# Edits to a minibinder against ALKBH7

The target is mitochondrial alpha-ketoglutarate-dependent dioxygenase alkB homolog 7 (ALKBH7).

Target sequence: PWLRTLEAIHGFRETEKSRWSEASRAILRRVQAAAFGPGQTLLSSVHVLDLEPQGYIKPHVDSIKFCGSTIAGLSLLSPSVMRLVHTQEPGEWLELLLEPGSLYILRGSARYDFSHEILRDEESFFGERRIPRGRRISVICRSLPEGMGPGEPGQLPPACAPGPL

Starting binder: MSEEELEELLSSEELVELLIEEYASKLASEEFVEENENGKYSKYTFGDVTLIVPNSNYENIRPYKQ

Predicted structure:
């Protein structure tokens, strides 16, 4: 059910970033405290996805091999629409309007049973509201699958994996 | 320098640090409150989705079920 990087994400740059200024680390620690519980182990690096105005992300579900039960994303710079569609009941869906500074947290069924996507500019509407796309930068924190510790970085997903938004 | 000019000049790693501080610094210092309480950040929950946004007059989640 996952798409390869070239098939899901278009018009982007990405990096795994582990070194942050103290100001950013303080902010990220609060984001992580809001999203993750005490029994969860977080990936040591944080995914930064830099999506061009013409870029988009096709519907996908993050790999269960490389990503645990919680995904938290901080959406920055420009507004965008994230759509989640149930993989077995396509009439069941929701859209999130991600204003700059928005924090989204996907758990449980939202993480496992819904695909998620970032709409391309031509489709970028929230209901009847046109949401023009601009460059979007997101910061994605993910938990590791249960049973993995922070000392196993060689089992991290590839940088180009289509999971992060 | 204009915001657009800065965006064009900076790498993703440089820009992201500025953007976190510009758009998310209050997330670190403010408590998250339910639905537009006290003009702070709003926390919306629908099923297993949580969305925390600056307070606004707009709905930020559109659920749909056929």
């Amino acid at each position: 059910p996952w798409l390869r990087t070239l098939e899901a994400i278009h018009g982007f740059r990405e990096t795994e970033k582990s070194r942050w200024s103290e100001a950013s680390r303080a902010i990220l620690r609060r984001v992580q405290a809001a999203a993750f519980g005490p029994g969860q182990t977080l990936l040591s690096s944080v995914h930064v996805l830099d999506l061009e105005p013409q870029g988009y992300i096709k519907p996908h579900v993050d790999s269960i091999k490389f990503c645990g039960s919680t995904i938290a994303g901080l959406s920055l710079l420009s507004p965008s629409v994230m759509r989640l569609v149930h993989t077995q009941e396509p009439g069941e869906w929701l859209e999130l309007l991600l204003e700059p500074g928005s924090l989204y947290i996907l758990r449980g069924s939202a993480r496992y049973d819904f695909s998620h996507e970032i709409l391309r500019d031509e489709e970028s509407f929230f209901g009847e509201r046109r949401i023009p796309r601009g460059r979007r930068i997101s910061v994605i924190c993910r938990s590791l699958p249960e049973g993995m510790g922070p000392g196993e970085p060689g089992q991290l997903p590839p940088a180009c994996a289509p999971g992060p938004l | 320098m204009s915001e657009e000019e800065l965006e064009e000049l900076l790498s993703s790693e440089e820009l992201v640090e500025l953007l976190i501080e510009e758009y998310a610094s209050k997330l670190a210092s403010e408590e998250f409150v339910e639905e537009n309480e006290n003009g702070k950040y709003s926390k919306y929950t629908f099923g297993d989705v949580t969305l925390i946004v600056p307070n606004s007059n707009y709905e930020n989640i559109r659920p749909y079920k056929q």

Nothing here was measured: the structures and their effects on binding are all computed predictions.

1. The first variant was E13R+A24K+Y58F+R62A. In the binder's first helix, E13 touched target T15 and K17, and A24 sat against target L74. Y58 had no steady contact, while R62, on the third strand, paired with target E95 through both backbone and salt bridge and leaned on F126 and G127. The combination was predicted to hinder binding severely, leaving no reliable pose. Arginine near target K17 and lysine against a leucine are plausible liabilities, but the edits cannot be separated.

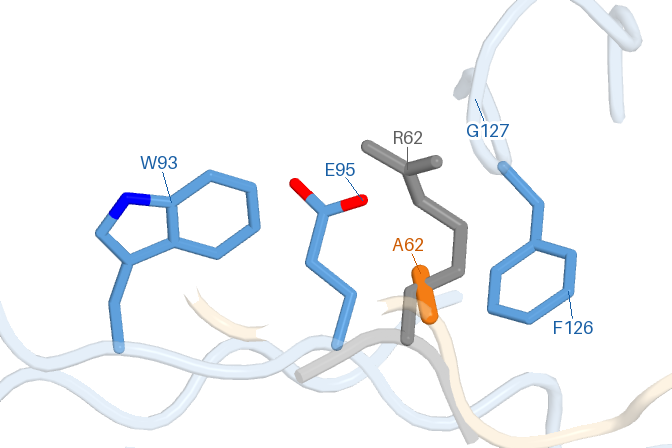
Binder edit R62A beside target W93, E95, F126 and G127, with the old side chain gray, the new one orange and target residues blue. Dashes in these pictures mark polar contacts in a single prediction; the text goes by what most predictions agree on, which may be fewer bonds.

2. F32Y added a hydroxyl to a ring in the binder's second helix that had no regular contact with the target. The edit was predicted to leave the target an essentially unchanged partner, and it was not kept. The tyrosine reached target A34, apparently too small a contact to matter.

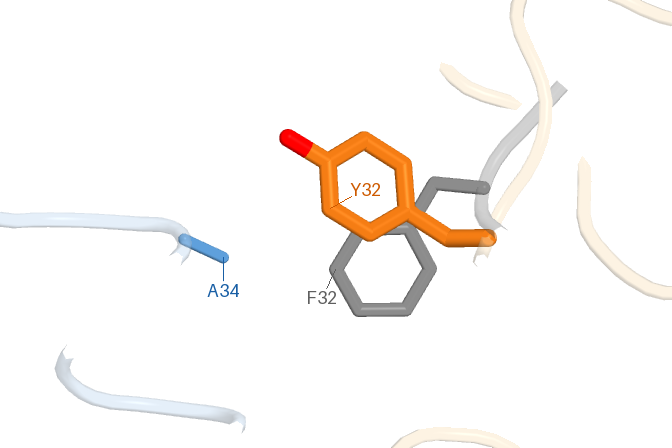
Binder edit F32Y beside target A34.

3. L19S+L51F changed two hydrophobic contacts. Binder L19, in the first helix, rested against target L76, L77 and I137, and L51, on the second strand, against target L96 and Y104. For modelled binding, the pair was very harmful, and the binder could not be placed with confidence. Serine would leave a nonpolar patch uncovered and phenylalanine might crowd the strand interface; either could be responsible.

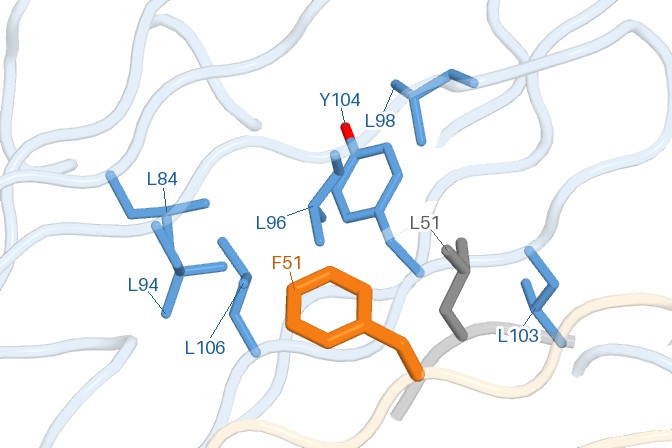
Binder edit L51F among target residues including L94, L96, Y104 and L106.

4. L19I moved the side-chain branch closer to the backbone at the binder position touching target L76, L77 and I137. This was predicted to hinder binding. Isoleucine kept both leucines but lost I137, and although binder I20 and Y23 picked up contacts, E7 let go of target L77. Leucine's shape probably fitted this patch better in this background.

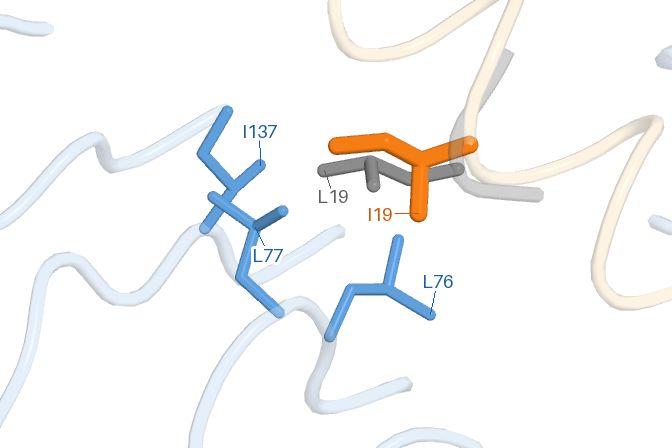
Binder edit L19I with target L76, L77 and I137.

5. Next came L15E+Y23Q+T50V+R62I. Binder L15 touched target I137, Y23 lay on target L77 and P100, T50 paired with target I105 and hydrogen-bonded to R107, and R62 held its salt bridge to target E95. The computed result was a partner neither tighter nor looser, so the starting design stayed. E15 gained a salt bridge to target R135, and Q23 a hydrogen bond to the backbone of target L77. V50 and I62 lost their side-chain polar bonds but kept their backbone pairing, which may be the more important part of those contacts.

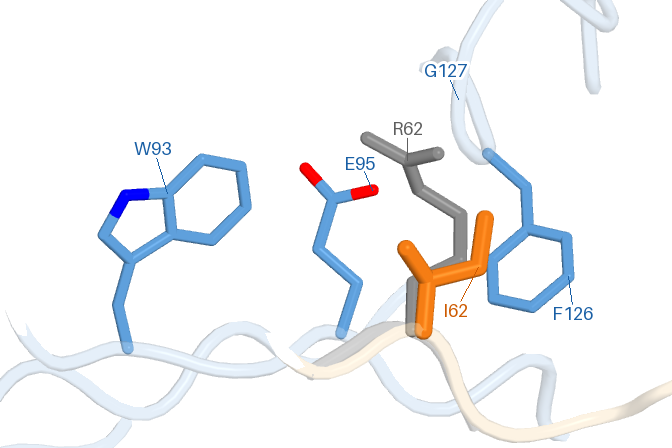
Binder edit R62I near target W93, E95, F126 and G127.

6. V16Y put a large aromatic in the binder's first helix, where valine nestled among target K17, W20, V48 and I137. The edit was very harmful to predicted binding, and no dependable pose emerged. Most likely this enclosed site has too little room for tyrosine.

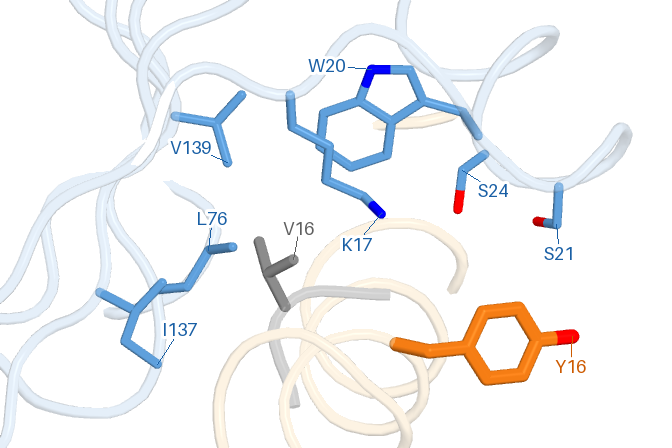
Binder edit V16Y, laid onto the earlier design's pose, among target residues including K17, W20 and I137.

7. R62K kept the positive charge at the binder position that paired with target E95 and touched F126 and G127. It was predicted to help binding, and this variant became the best design so far. Lysine retained the backbone pairing and both loop contacts but lost the salt bridge, while binder Y64 now lay against target E95 and hydrogen-bonded to it. Removing the broad guanidinium group may have let the tyrosine engage the glutamate.

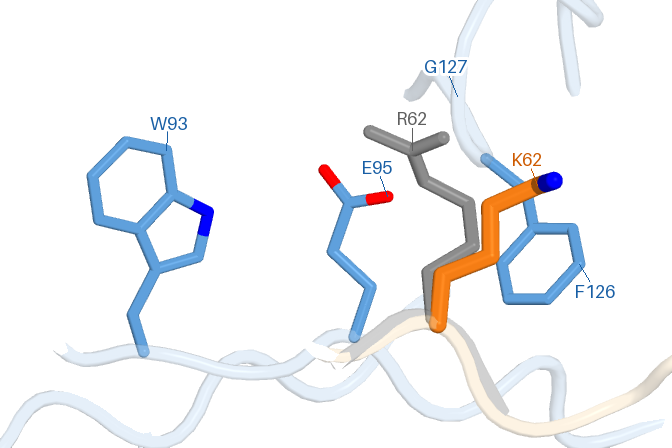
Binder edit R62K with target W93, E95, F126 and G127.

8. S12D+Y23R put two charges into the first helix, replacing a serine hydrogen-bonded to target D50 and the tyrosine covering target L77 and P100. With both built in, the binder was predicted to be a far looser partner, with no trustworthy placement. Aspartate near target D50 and the loss of the ring are possible causes, though without a pose neither can be blamed.

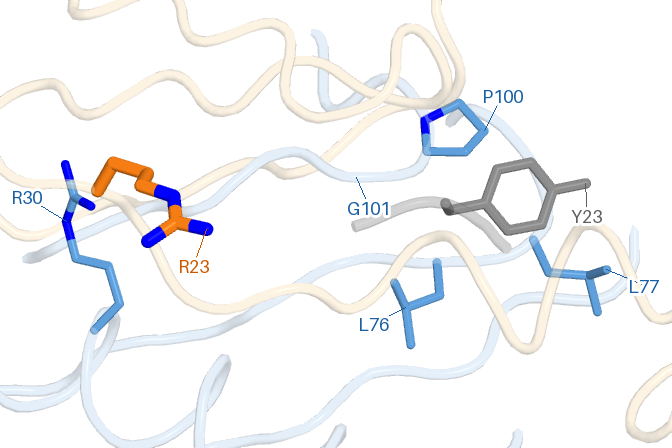
Binder edit Y23R, laid onto the earlier design's pose, near target R30, L76, L77, P100 and G101.

9. E30Q+F32H altered the second helix. In the best design so far, both binder residues met target R30, E30 through a backbone hydrogen bond and F32 through packing. For computed binding, the pair was harmful. Neither replacement held a steady contact, suggesting that the acid, the hydrophobic ring or both had helped keep this helix near the arginine.

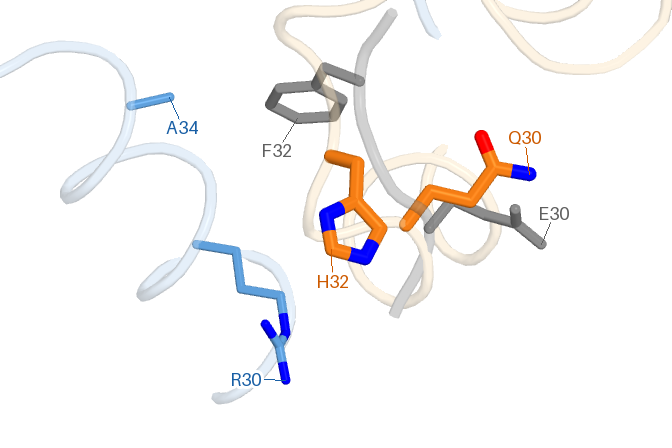
Binder edits E30Q and F32H near target R30 and A34.

10. E3D shortened an acidic side chain near the binder's N-terminus that made no lasting contact with the target. It was binding-neutral in the prediction and was not kept. Aspartate also stayed clear of the target, which probably explains the indifference.

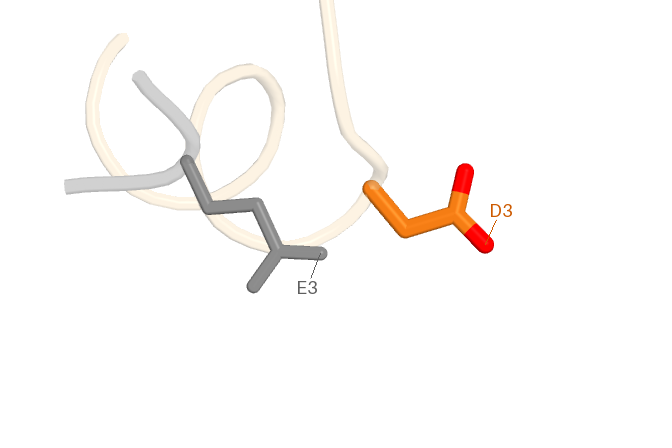
Binder edit E3D, with the old binder laid onto the new pose and no target residue close enough to draw.

11. In E3D+S12D+K26Y+K40D, only binder S12 had a steady contact beforehand, its hydrogen bond to target D50. The target was predicted to find this variant a tighter partner, and all four edits went forward. D12 formed a salt bridge with target R13 and both touched and hydrogen-bonded to W2, so aspartate was evidently acceptable here despite variant 8. Y26 lay against target G101 and hydrogen-bonded to its backbone, while D3 and D40 stayed out of contact. The new polar bonds may have outweighed the contacts that binder L15 and V16 lost with target I137, but no single edit can take the credit.

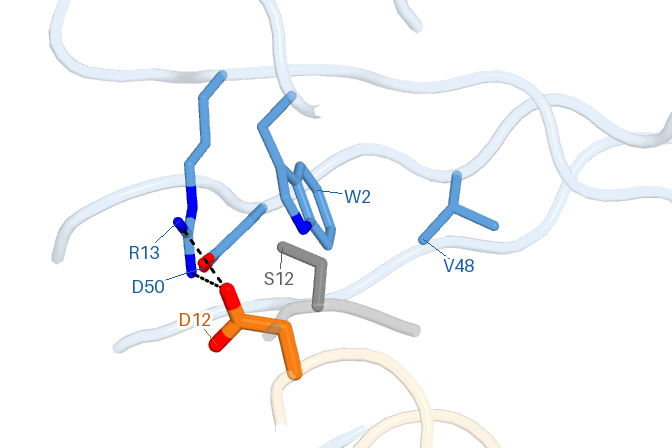
Binder edit S12D with target W2, R13, V48 and D50.

12. L19I+E59L+K65R+Q66E combined the helix position on target L76, L77 and I137 with three near the binder's C-terminus. E59 grazed target F126, K65 grazed target G91, and Q66 paired with G91 through its backbone. For predicted binding, the set was inconsequential, and it was dropped. The C-terminal contacts hardly changed, and I19 again missed target I137. That loss had accompanied a penalty in variant 4, so the other edits or the newer background may have offset it.

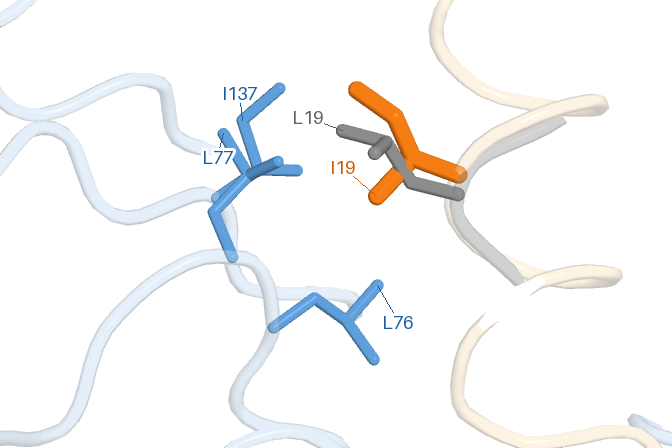
Binder edit L19I beside target L76, L77 and I137.

13. E21S+T50D replaced a binder helix residue resting on target A23 and the strand residue that paired with target I105 and hydrogen-bonded to R107. The pair was predicted to be binding-neutral and was not adopted. S21 only brushed target I27, while D50 kept the pairing and made a salt bridge to target R107. With valine also accepted in variant 5, position 50 seemed to contribute mainly its backbone.

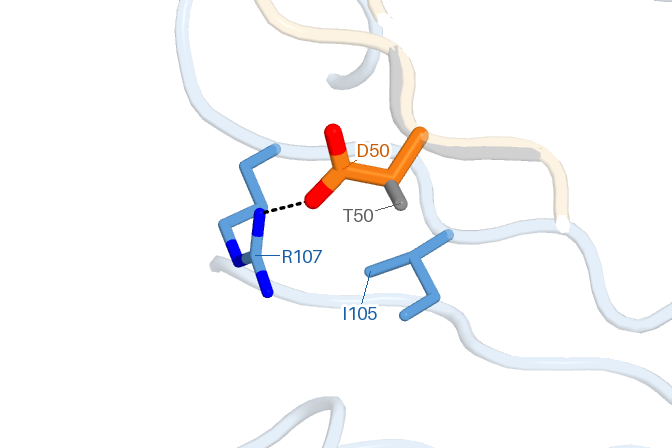
Binder edit T50D with target I105 and R107.

14. D48E+V49W+I61Y+Y64T reworked the strand contacts. Binder D48 engaged target R107, G108 and S109, V49 touched target L96 and L106, I61 touched L96, and Y64 engaged target W93 and E95. The modelled binder became a much looser partner. E48 preserved the old contacts, and W49 and Y61 both met target L94 and L96, but W49 lost L106, T64 lost E95, and binder Q66 unpaired from target G91. Two large rings on the same leucines may have strained the sheet, though shrinking Y64 could also have contributed.

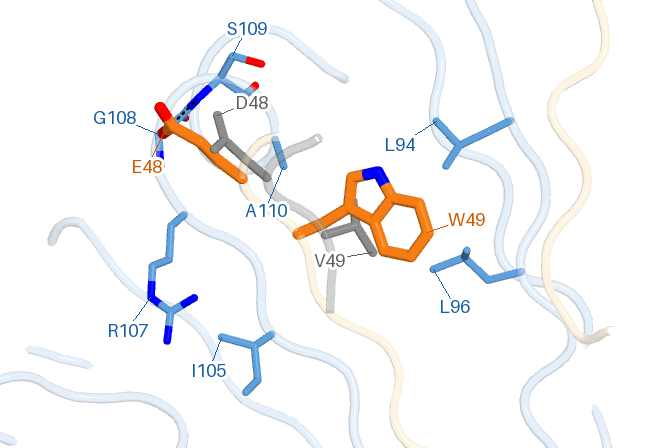
Binder edits D48E and V49W near target L94, L96, R107, S109 and A110.

15. V33A+P63V changed two lightly engaged binder residues: V33 in the second helix skimmed target R30, and P63 in the third strand skimmed target W93 and L94. For predicted binding, the pair was beneficial, and both edits were carried forward. A33 remained marginal, but V63 settled against target L94, as did binder F46, and binder F32 reached target A34. Valine suits a strand better than proline, which offers a likely explanation, although P63V was never tried alone.

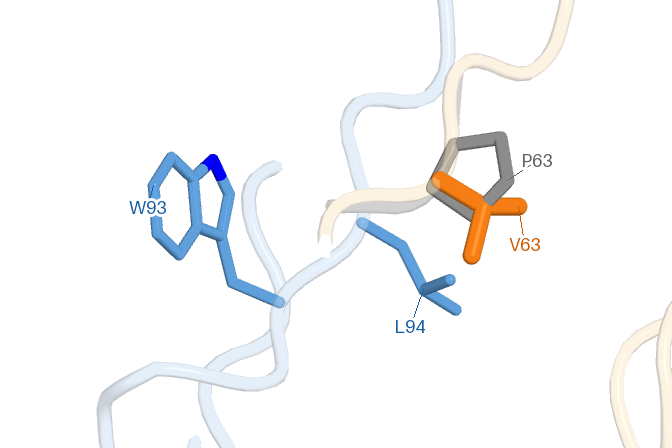
Binder edit P63V with target W93 and L94.

16. L18V+Y23R returned to the first helix, where L18 had no steady contact and Y23 covered target L77 and P100. The prediction was neutral for binding, and the best design so far stood. R23 only glanced off target L76 and G101, while binder V16 regained target I137 and L19 lost it. D12 and R23 coexisted here, so their collapse in variant 8 apparently depended on the surrounding sequence, in a way the contacts do not explain.

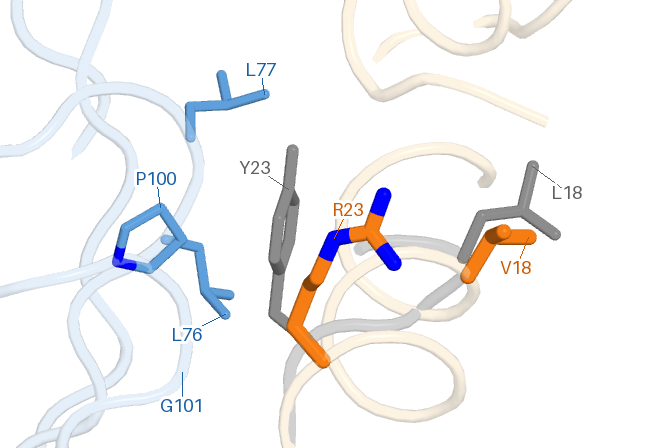
Binder edits Y23R and L18V, with target L76, L77, P100 and G101.

17. I61M replaced the branched third-strand residue that sat against target L96. The target was predicted to find this binder a looser partner, and the edit was discarded. Methionine left L96 and made only slight contact with target F126. Binder F46 lost target L94, and hydrogen bonds from binder N60 to target L97 and from Y64 to target E95 disappeared. Isoleucine's compact, strand-favoring shape probably steadied this whole stretch.

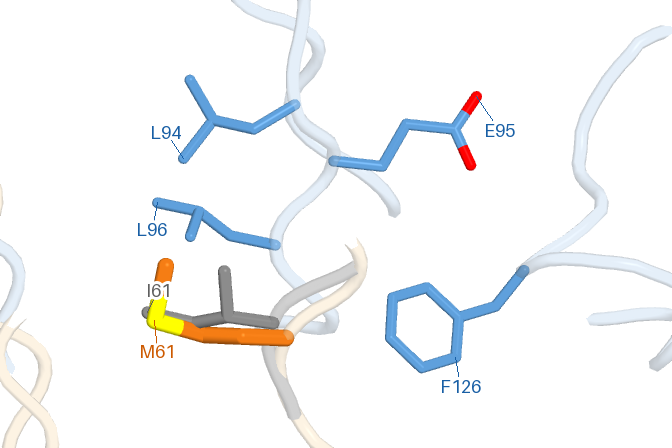
Binder edit I61M near target L94, E95, L96 and F126.

The best design overall was variant 15, carrying E3D+S12D+K26Y+V33A+K40D+R62K+P63V, with a confidently modelled interface and much better predicted binding than the start.

Final binder: MSDEELEELLSDEELVELLIEEYASYLASEEFAEENENGDYSKYTFGDVTLIVPNSNYENIKVYKQ

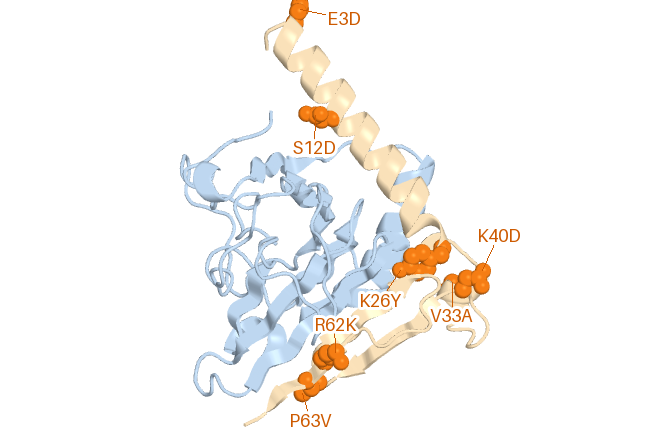
The final complex, with the target pale blue, the binder pale orange and side chains that differ from the start as orange spheres.

The predictions favor a binder that combines a closely fitted helix with two paired strands. On the helix, they favor a compact hydrophobe at binder position 16 against target W20 and V48, and leucine at 19 against target L76, L77 and I137. Binder I20, on target W20, I27 and V139, and E17, bonded to target K17, S21 and S24, were never varied but remained part of the interface. An acid at 12 facing target R13 and tyrosine at 26 reaching target G101 belonged to a favored combination. Binder E30 and F32 appear worth preserving near target R30.

On the strands, the predictions favor backbone pairing of binder 48, 50 and 52 with target R107, I105 and L103, and of binder 60, 62, 64 and 66 with target L97, E95, W93 and G91. Moderate aliphatic side chains at binder 49, 51, 61 and 63 cover target L94, L96, Y104 and L106, while lysine at 62 and tyrosine at 64 suit the surface around target E95. Extra salt bridges were no guarantee of improvement. The predictions argue against tyrosine at 16 and methionine at 61 and, less directly because the edits came in groups, against serine at 19 and aromatic bulk at 49, 51 or 61.